Target, tRNA-specific adenosine deaminase: MTIPWRAPMQGALREAALAQAAGDVPVGAVVLGPDGSVLSRGHNLRQAQGDPLAHAEVEALRAAGSWNLSDCTLVVTLEPCPMCAGAALAAHVGRIVFGAWDPKMGACGSVWDLPRDPHVGARPEVVGGVEEAACTALLAGFFAARR

Starting antibody Fv, numbered sequentially along each chain: VH: DVQLQESGPSLVKPSQTLSLTCSVTGDGADDDRLSWIRKFPGNRLEYMGYVLVRGITYYNPSLKSRISITRDTSKNQYYLDLNSVTTEDTATYYCANRGGDYWGQGTLVTVSA VL: DIVLTQSPATLSVTPGNSVSLSCRASQSIRHSLHWYQQKSHESPRLLIKAASLLMSGIPSRFSGSGSGTDFTLSINSVETEDFGMYFCQQSLYLPFTFGGGTKLEIK

Structure prediction before any mutation:
């Protein structure tokens, strides 16, 4: 059975909306188990918690409750930055799926390509551009409103 | 939407450098990884390499001593240089972004004496 | 380098019938397999990414399946606009590699 990422990305977008409501940059993430079920969720908590490391991806990975996520998929609304790509690699995530590309800080193919670095042991699958328009629009709306 | 278009010579002599330009236009044109791919006679496709948004490159090891991919961000143009060509470099050359979401129309380059 | 072997090399089909195209990888590429269509005088068009994700604007008669080393592109009820070349491509290991293609032609 295929596991379509449209529905999980909608879940991540709902998490992003929670971050936006709290005044944080609207980035949301979910971690999927091998059967496609949602194991954990996260959203950007940088402002809400005063924690510069509280990115959606890190929160979702932490909440998954395992240090080896090789059968799992990280789904996030924005291309992971170097910190979050590194966290996914350290957690041995099997697949990284993201919506919007990040030309400023993206580490999964835009500015850097950490998942494909030859020093990575088990190489995660990487899929970008899932629900890209919706993910991009949420970010653009947030930044426009704050300028 | 992004549009890509290859340009350059259609004929290059052996031992010369093949130089192609990919011009990128449209919304978000300056925000993508740009790849070069070629299609040989007989329908074999080869991934040549890419350049990332800020200039980090990857080159297929089969080409690494001969290939250079560069970017001029002020013009939204990307360049392929392939040195010391032989007749085996005859192919249709494509540029593509986002891992293949958008491709140029392709340009046939013949290497012949 | 990962070798992708596509079969058959040519597939003749009457419109309305269904077909399956095969792509086999020389080692596991998990789900990192993509399918392209290329018609005469056109550039490649991405149909399916990550083995089974149908791209926006691609008809639902196209589907992809498989993982590991064995992958299938299925076209249910082939239409005349479907003929052309079909290529698979892997993106798990650099360099990315392509299959040799299957030509789909009208019987």
């Amino acid at each position: 059975m295929t596991i379509p990422w449209r529905a999980p990305m909608q879940g991540a977008l709902r998490e992003a909306a929670l971050a936006q409501a709290a005044g944080d940059v609207p980035v949301g993430a979910v971690v999927l188990g091998p059967d496609g079920s949602v194991l954990s969720r996260g959203h950007n908590l940088r402002q809400a918690q005063g924690d510069p490391l509280a990115h959606a991806e890190v929160e979702a990975l932490r909440a998954a409750g395992s240090w080896n996520l090789s059968d799992c998929t990280l789904v996030v609304t924005l291309e992971p930055c170097p910190m979050c790509a590194g966290a996914a690699l350290a957690a041995h995530v099997g697949r990284i799926v993201f919506g919007a590309w990040d030309p400023k800080m993206g580490a999964c193919g835009s500015v850097w390509d950490l998942p494909r670095d030859p020093h990575v042991g088990a190489r995660p699958e990487v899929v970008g551009g899932v629900e890209e328009a919706a993910c991009t629009a949420l970010l653009a709306g947030f930044f426009a409103a704050r300028r | 939407d992004v549009q890509l278009q290859e340009s350059g010579p259609s004929l290059v002599k052996p031992s010369q450098t093949l130089s192609l330009t990919c011009s990128v236009t449209g919304d978000g044109a300056d925000d993508d990884r740009l790849s070069w791919i070629r299609k040989f006679p007989g329908n074999r496709l080869e991934y040549m390499g890419y350049v990332l948004v800020r200039g980090i490159t990857y080159y297929n090891p089969s080409l690494k001593s001969r290939i250079s991919i560069t970017r001029d961000t002020s013009k939204n143009q990307y360049y392929l240089d392939l040195n010391s060509v032989t007749t085996e470099d005859t192919a249709t050359y494509y540029c593509a972004n986002r891992g293949g979401d958008y491709w140029g129309q392709g340009t046939l380059v013949t290497v012949s004496a | 380098d990962i070798v992708l072997t596509q079969s058959p090399a040519t597939l003749s089909v009457t419109p309305g019938n269904s077909v399956s195209l095969s792509c086999r990888a020389s080692q596991s590429i998990r789900h990192s397999l993509h399918w392209y269509q290329q018609k005469s005088h056109e550039s490649p068009r991405l149909l399916i990414k990550a083995a089974s994700l149908l791209m926006s604007g691609i008809p639902s008669r196209f589907s992809g399946s498989g993982s590991g080393t064995d992958f299938t592109l299925s076209i249910n009820s082939v239409e005349t606009e479907d003929f052309g070349m079909y290529f698979c491509q892997q993106s798990l290991y650099l360099p990315f590699t392509f299959g040799g293609g299957t030509k789909l032609e009208i019987k």

All structures and binding outcomes here are computed predictions; none has been measured.

## Variant 1: light S32R

Light S32R gives much lower predicted affinity than the starting baseline. In CDR-L1, the serine hydrogen-bonds to target E125 through both backbone and side chain. Arginine might seem a natural partner for glutamate, but the variant has no reliable pose, suggesting too little room for it.

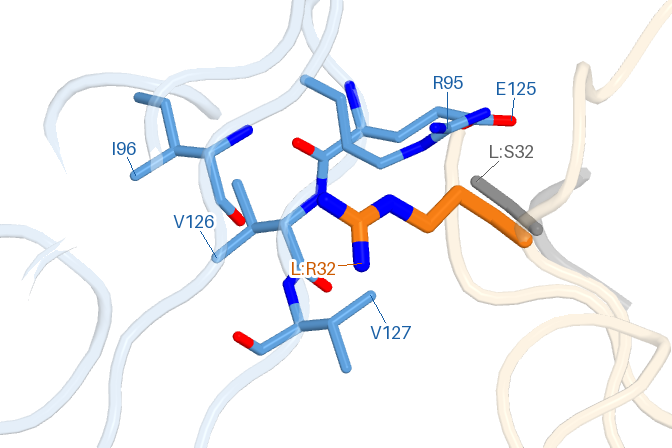
Light S32R overlaid on the baseline pose near target R95, E125 and V127, with the old side chain gray, the new one orange and target residues blue. Here and below, any dashes link polar atoms that lie close in one sampled model; a bond that most other predictions lack is treated as absent in the text.

## Variant 2: light A50P

With light A50P, predicted affinity is far lower. The CDR-L2 alanine rests against target W5 and V127, whereas the proline version cannot be placed with confidence. Proline is also nonpolar, but its ring restricts the backbone and may distort this loop.

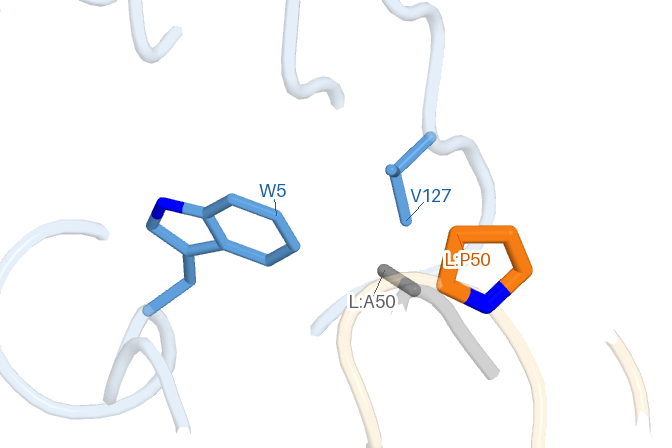
Light A50P beside target W5 and V127.

## Variant 3: heavy D31L

Predicted affinity is higher with heavy D31L, which becomes the baseline. The CDR-H1 aspartate packs against target P103, while leucine only grazes it. Removing a charge beside a nonpolar ring could help, but the contacts do not explain the gain.

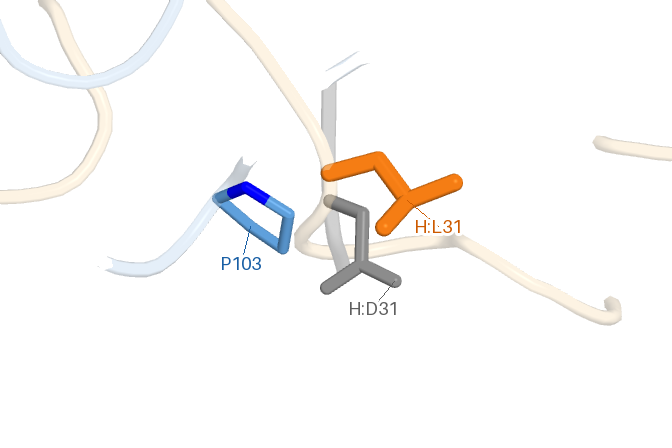
Heavy D31L beside target P103.

## Variant 4: heavy R98Y

Heavy R98Y leaves predicted affinity much lower. This CDR-H3 arginine lies against target W101 and forms a salt bridge with target E132. Tyrosine could offer packing but no positive charge, which may be why no dependable pose emerges.

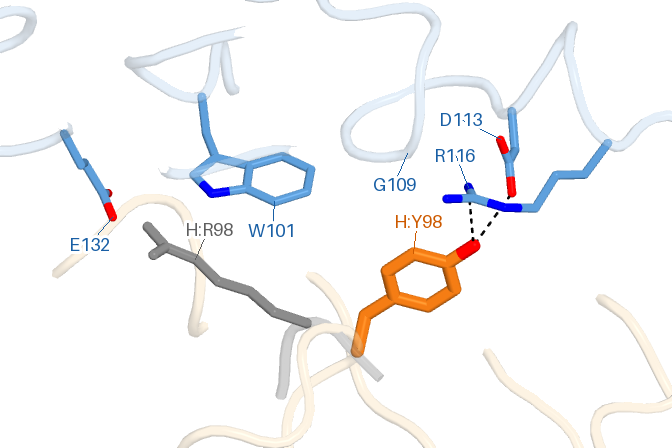
Heavy R98Y near target W101, R116 and E132.

## Variant 5: heavy R33A

The change to heavy R33A brings far lower predicted affinity. In CDR-H1, the arginine makes a salt bridge with target D113, though it also sits near the like charge of target R116. Alanine yields no trustworthy pose, so arginine's reach and charge seem to outweigh any repulsion.

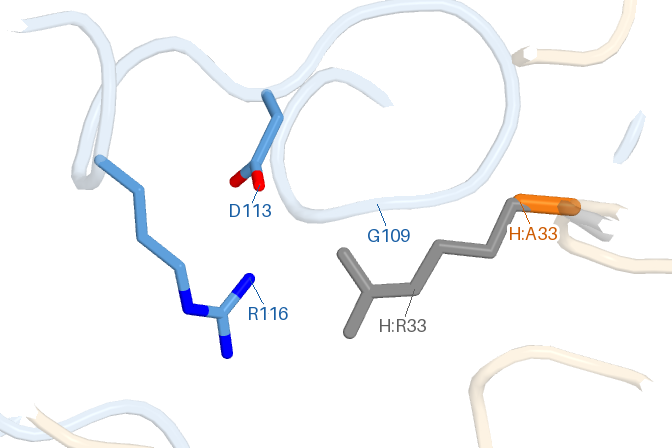
Heavy R33A near target G109, D113 and R116.

## Variant 6: heavy L52Y

For heavy L52Y, predicted affinity is much lower. The CDR-H2 leucine nestles against target V111 and W112, a hydrophobic patch suited to its branched side chain. With tyrosine the binding arrangement is uncertain, perhaps because the ring is too bulky.

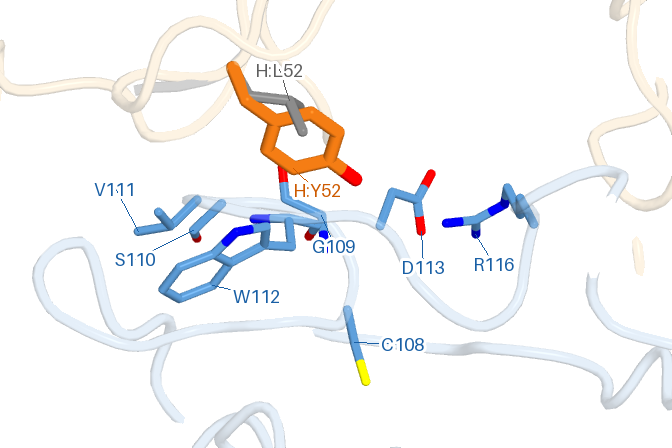
Heavy L52Y overlaid on the baseline pose near target V111, W112 and D113.

## Variant 7: light S32R

Light S32R, now alongside heavy L31, again gives far lower predicted affinity. Serine still makes both hydrogen bonds to target E125 in the baseline, and arginine again has no credible pose. The heavy-chain change does not make this site more tolerant.

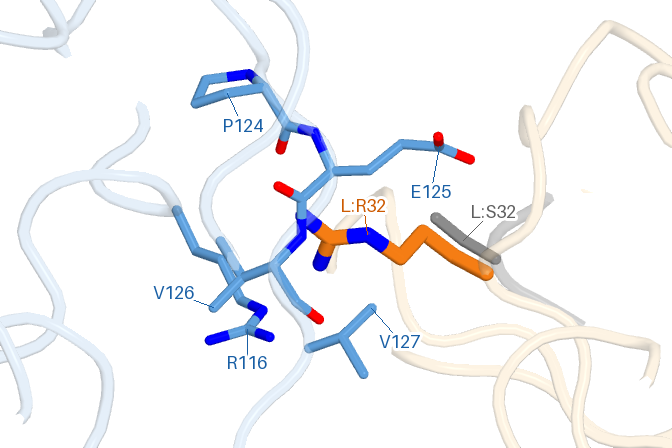
Light S32R overlaid on the baseline pose near target P124, E125 and V127.

## Variant 8: heavy R54Y

Predicted affinity is much lower after heavy R54Y. The CDR-H2 arginine hydrogen-bonds to the backbone of target K104 and leans on target V111. Tyrosine gives no settled pose; its rigid ring probably cannot reproduce a flexible chain ending in hydrogen-bond donors.

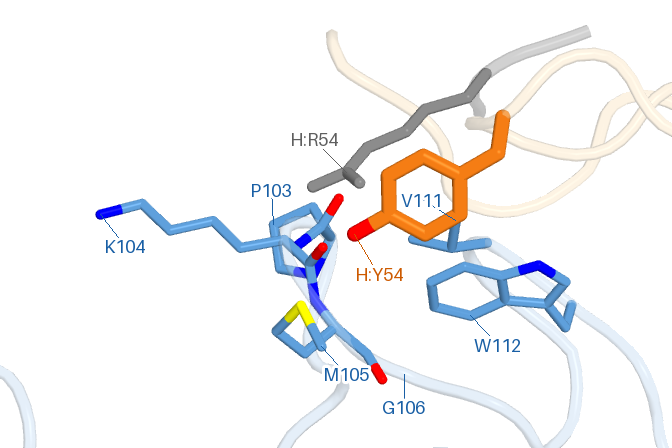
Heavy R54Y overlaid on the baseline pose near target K104, V111 and W112.

## Variant 9: heavy V53L

Heavy V53L has lower predicted affinity, so valine stays. In CDR-H2, valine packs against target S110 and V111 and shares a backbone-to-backbone hydrogen bond with S110. Leucine keeps all this and reaches target P103, while heavy D32 gains contact with target S110 and heavy R54 with target W112. These added contacts do not explain the loss, though beta-branched valine may support the loop's shape better.

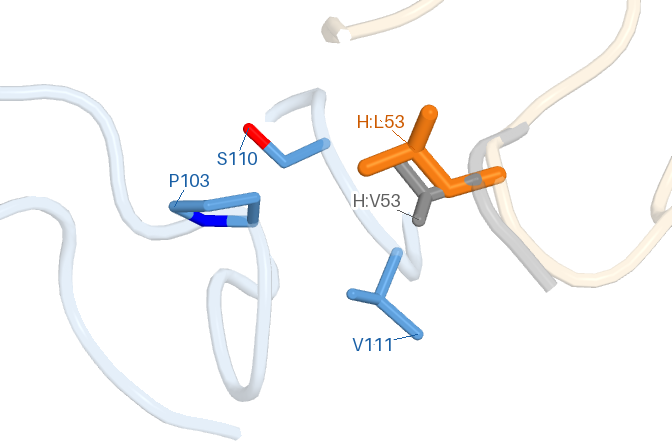
Heavy V53L beside target P103, S110 and V111.

## Variant 10: heavy G99D

With heavy G99D, predicted affinity is higher, and the change joins heavy L31 in the baseline. The CDR-H3 glycine has no persistent target contact, whereas aspartate packs against target W101. This added contact, or a less flexible loop, may account for the gain, which comes even though heavy R33 loses its salt bridge to target D113.

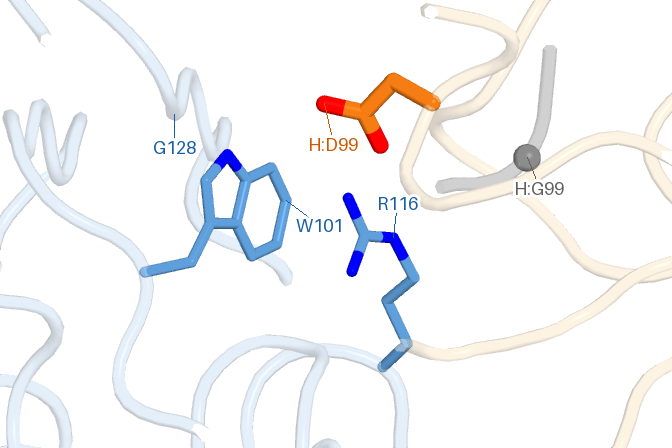
Heavy G99D near target W101, R116 and G128.

## Variant 11: heavy R54L

Heavy R54L gives far lower predicted affinity, with no reliable pose. Leucine could in principle replace arginine's packing against target V111, but its side chain cannot hydrogen-bond to the target K104 backbone. Taken with the tyrosine result, this suggests that the position needs a long, flexible donor.

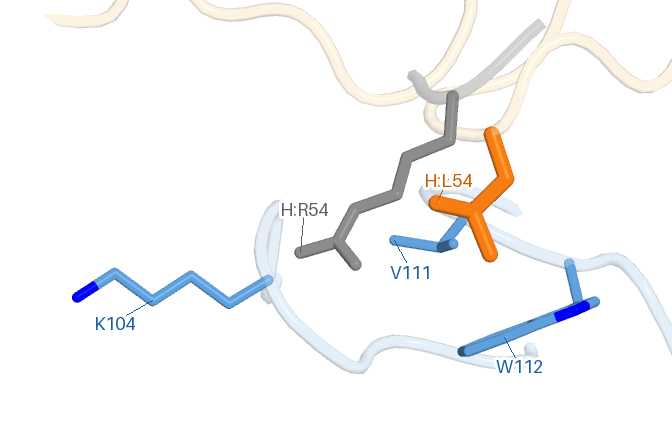
Heavy R54L overlaid on the baseline pose near target K104, V111 and W112.

## Variant 12: heavy L52F

Much lower predicted affinity follows heavy L52F. Leucine's fit against target V111 and W112 gives way to an uncertain pose. Phenylalanine lacks tyrosine's hydroxyl and fares similarly, so the aromatic ring's size or shape is the likelier problem.

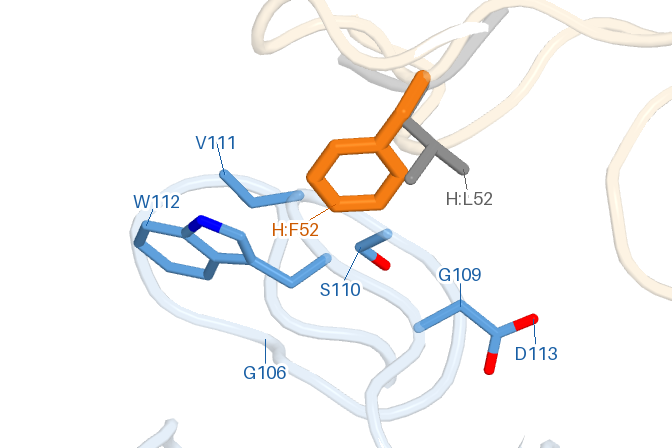
Heavy L52F overlaid on the baseline pose near target S110, V111 and W112.

## Variant 13: heavy G28S

Predicted affinity is essentially unchanged by heavy G28S, and the baseline keeps glycine. Neither residue makes lasting contact with the target from this CDR-H1 position, which is consistent with a small side chain making little difference.

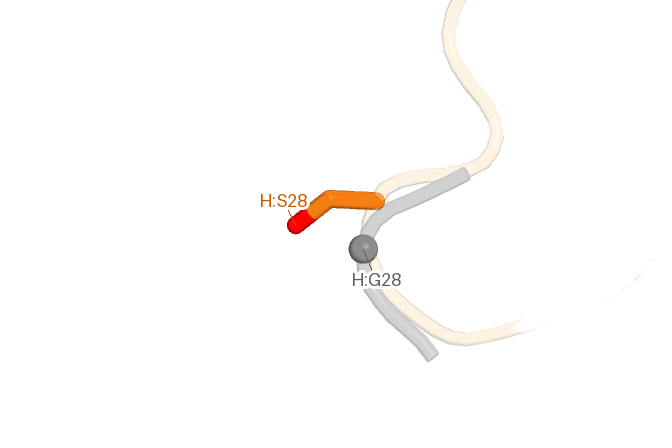
Heavy G28S, with no target residue close enough to draw.

## Variant 14: heavy L31D

Heavy L31D restores the original aspartate and leaves predicted affinity about the same, so leucine remains. Both residues only brush target P103, and the salt bridge from heavy R33 to target D113 returns. Leucine's earlier advantage is not evident with heavy D99 present, so it appears to depend on context.

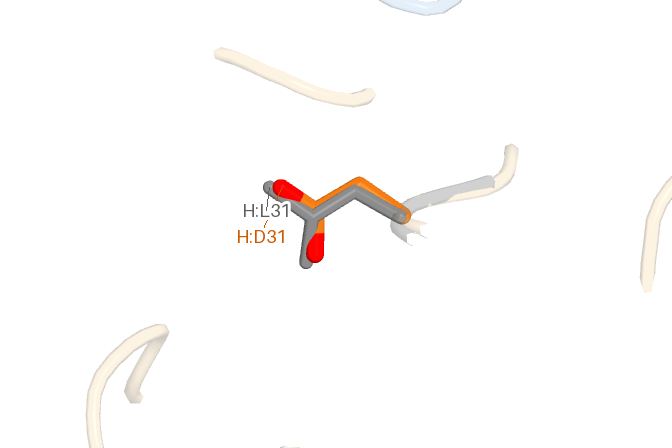
Heavy L31D, with no target residue close enough to draw.

## Variant 15: light S32R

On the baseline carrying heavy L31 and D99, light S32R once more has far lower predicted affinity and no dependable pose. Serine here keeps only its backbone hydrogen bond to target E125. That points to small size, more than the hydroxyl, as the likely requirement.

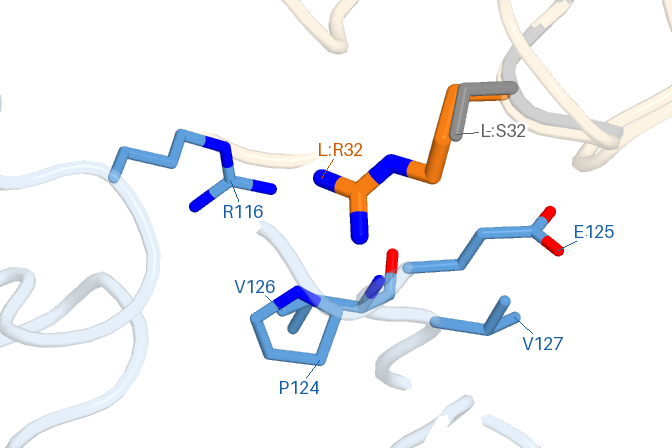
Light S32R overlaid on the baseline pose near target P124, E125 and V127.

## Variant 16: heavy R98W

Under heavy R98W, predicted affinity is much lower and the pose is unresolved. Arginine both packs against target W101 and pairs with target E132. Like tyrosine, tryptophan cannot form that salt bridge, and its bulk may add to the cost.

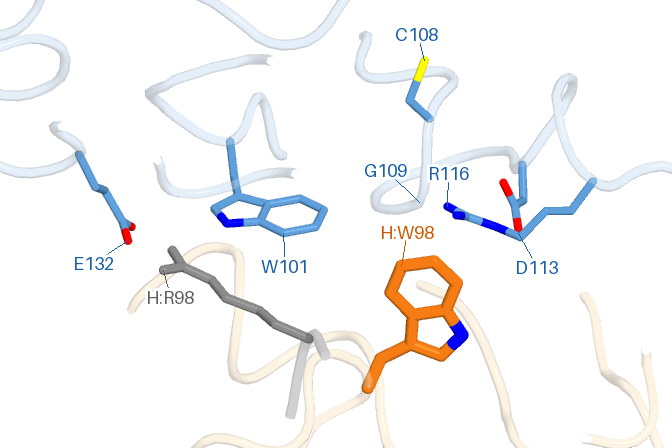
Heavy R98W near target W101, R116 and E132.

## Variant 17: heavy R33N

Heavy R33N results in far lower predicted affinity. The baseline arginine sits near target R116 without its D113 salt bridge, while asparagine just skims target G109. Heavy D32 gains packing against target P103 and S110 and a hydrogen bond to S110, but heavy R98 loses both target W101 and E132. Since alanine also fares badly, R33 may help position the surrounding loops, beyond any salt bridge of its own.

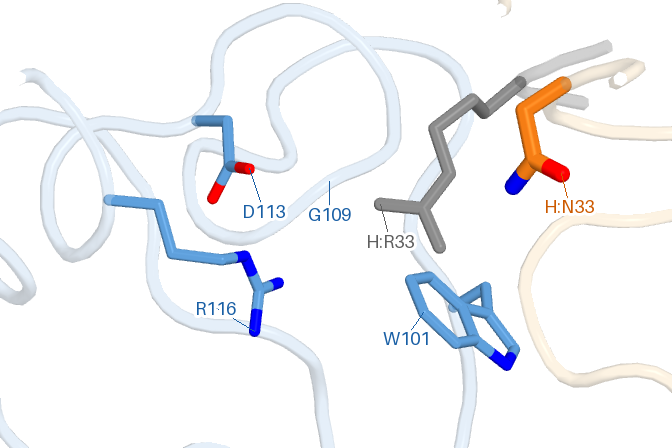
Heavy R33N near target W101, G109, D113 and R116.

## The resulting design

The best design is variant 10, carrying heavy D31L and G99D. Its predicted affinity is much higher than that of the starting antibody, and its interface is modelled with moderate confidence.

Final sequence: VH: DVQLQESGPSLVKPSQTLSLTCSVTGDGADLDRLSWIRKFPGNRLEYMGYVLVRGITYYNPSLKSRISITRDTSKNQYYLDLNSVTTEDTATYYCANRDGDYWGQGTLVTVSA VL: DIVLTQSPATLSVTPGNSVSLSCRASQSIRHSLHWYQQKSHESPRLLIKAASLLMSGIPSRFSGSGSGTDFTLSINSVETEDFGMYFCQQSLYLPFTFGGGTKLEIK

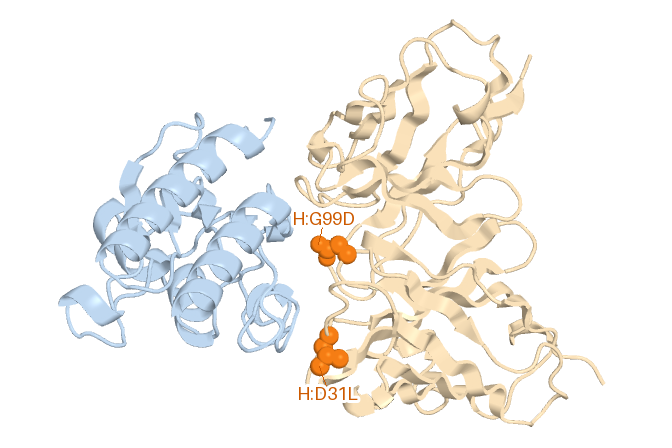
The whole final complex, with the target pale blue, the binder pale orange and side chains that differ from the start as orange spheres.

## What the target wants

On the heavy chain, the predictions favor arginine at three positions: R98 against target W101 and E132, R54 reaching the target K104 backbone, and R33 near target D113 and R116. They favor compact aliphatic side chains at heavy L52, against target V111 and W112, and heavy V53, whose backbone pairs with target S110. Aspartate is preferred to glycine at heavy 99, beside target W101. Heavy 28 and 31 appear more tolerant.

On the light chain, the predictions favor small residues: S32 at target E125 and A50 at target V127. Light R30, H31 and L92 also gather around target E125, while light Y93 and F96 rest on target R123 and R116 respectively, though none of these is varied.

The predictions argue against replacing the three heavy-chain arginines, and against aromatic rings at heavy 52, leucine at heavy 53, arginine at light 32 and proline at light 50. Neither extra contacts nor an opposite charge nearby is enough to ensure higher predicted affinity.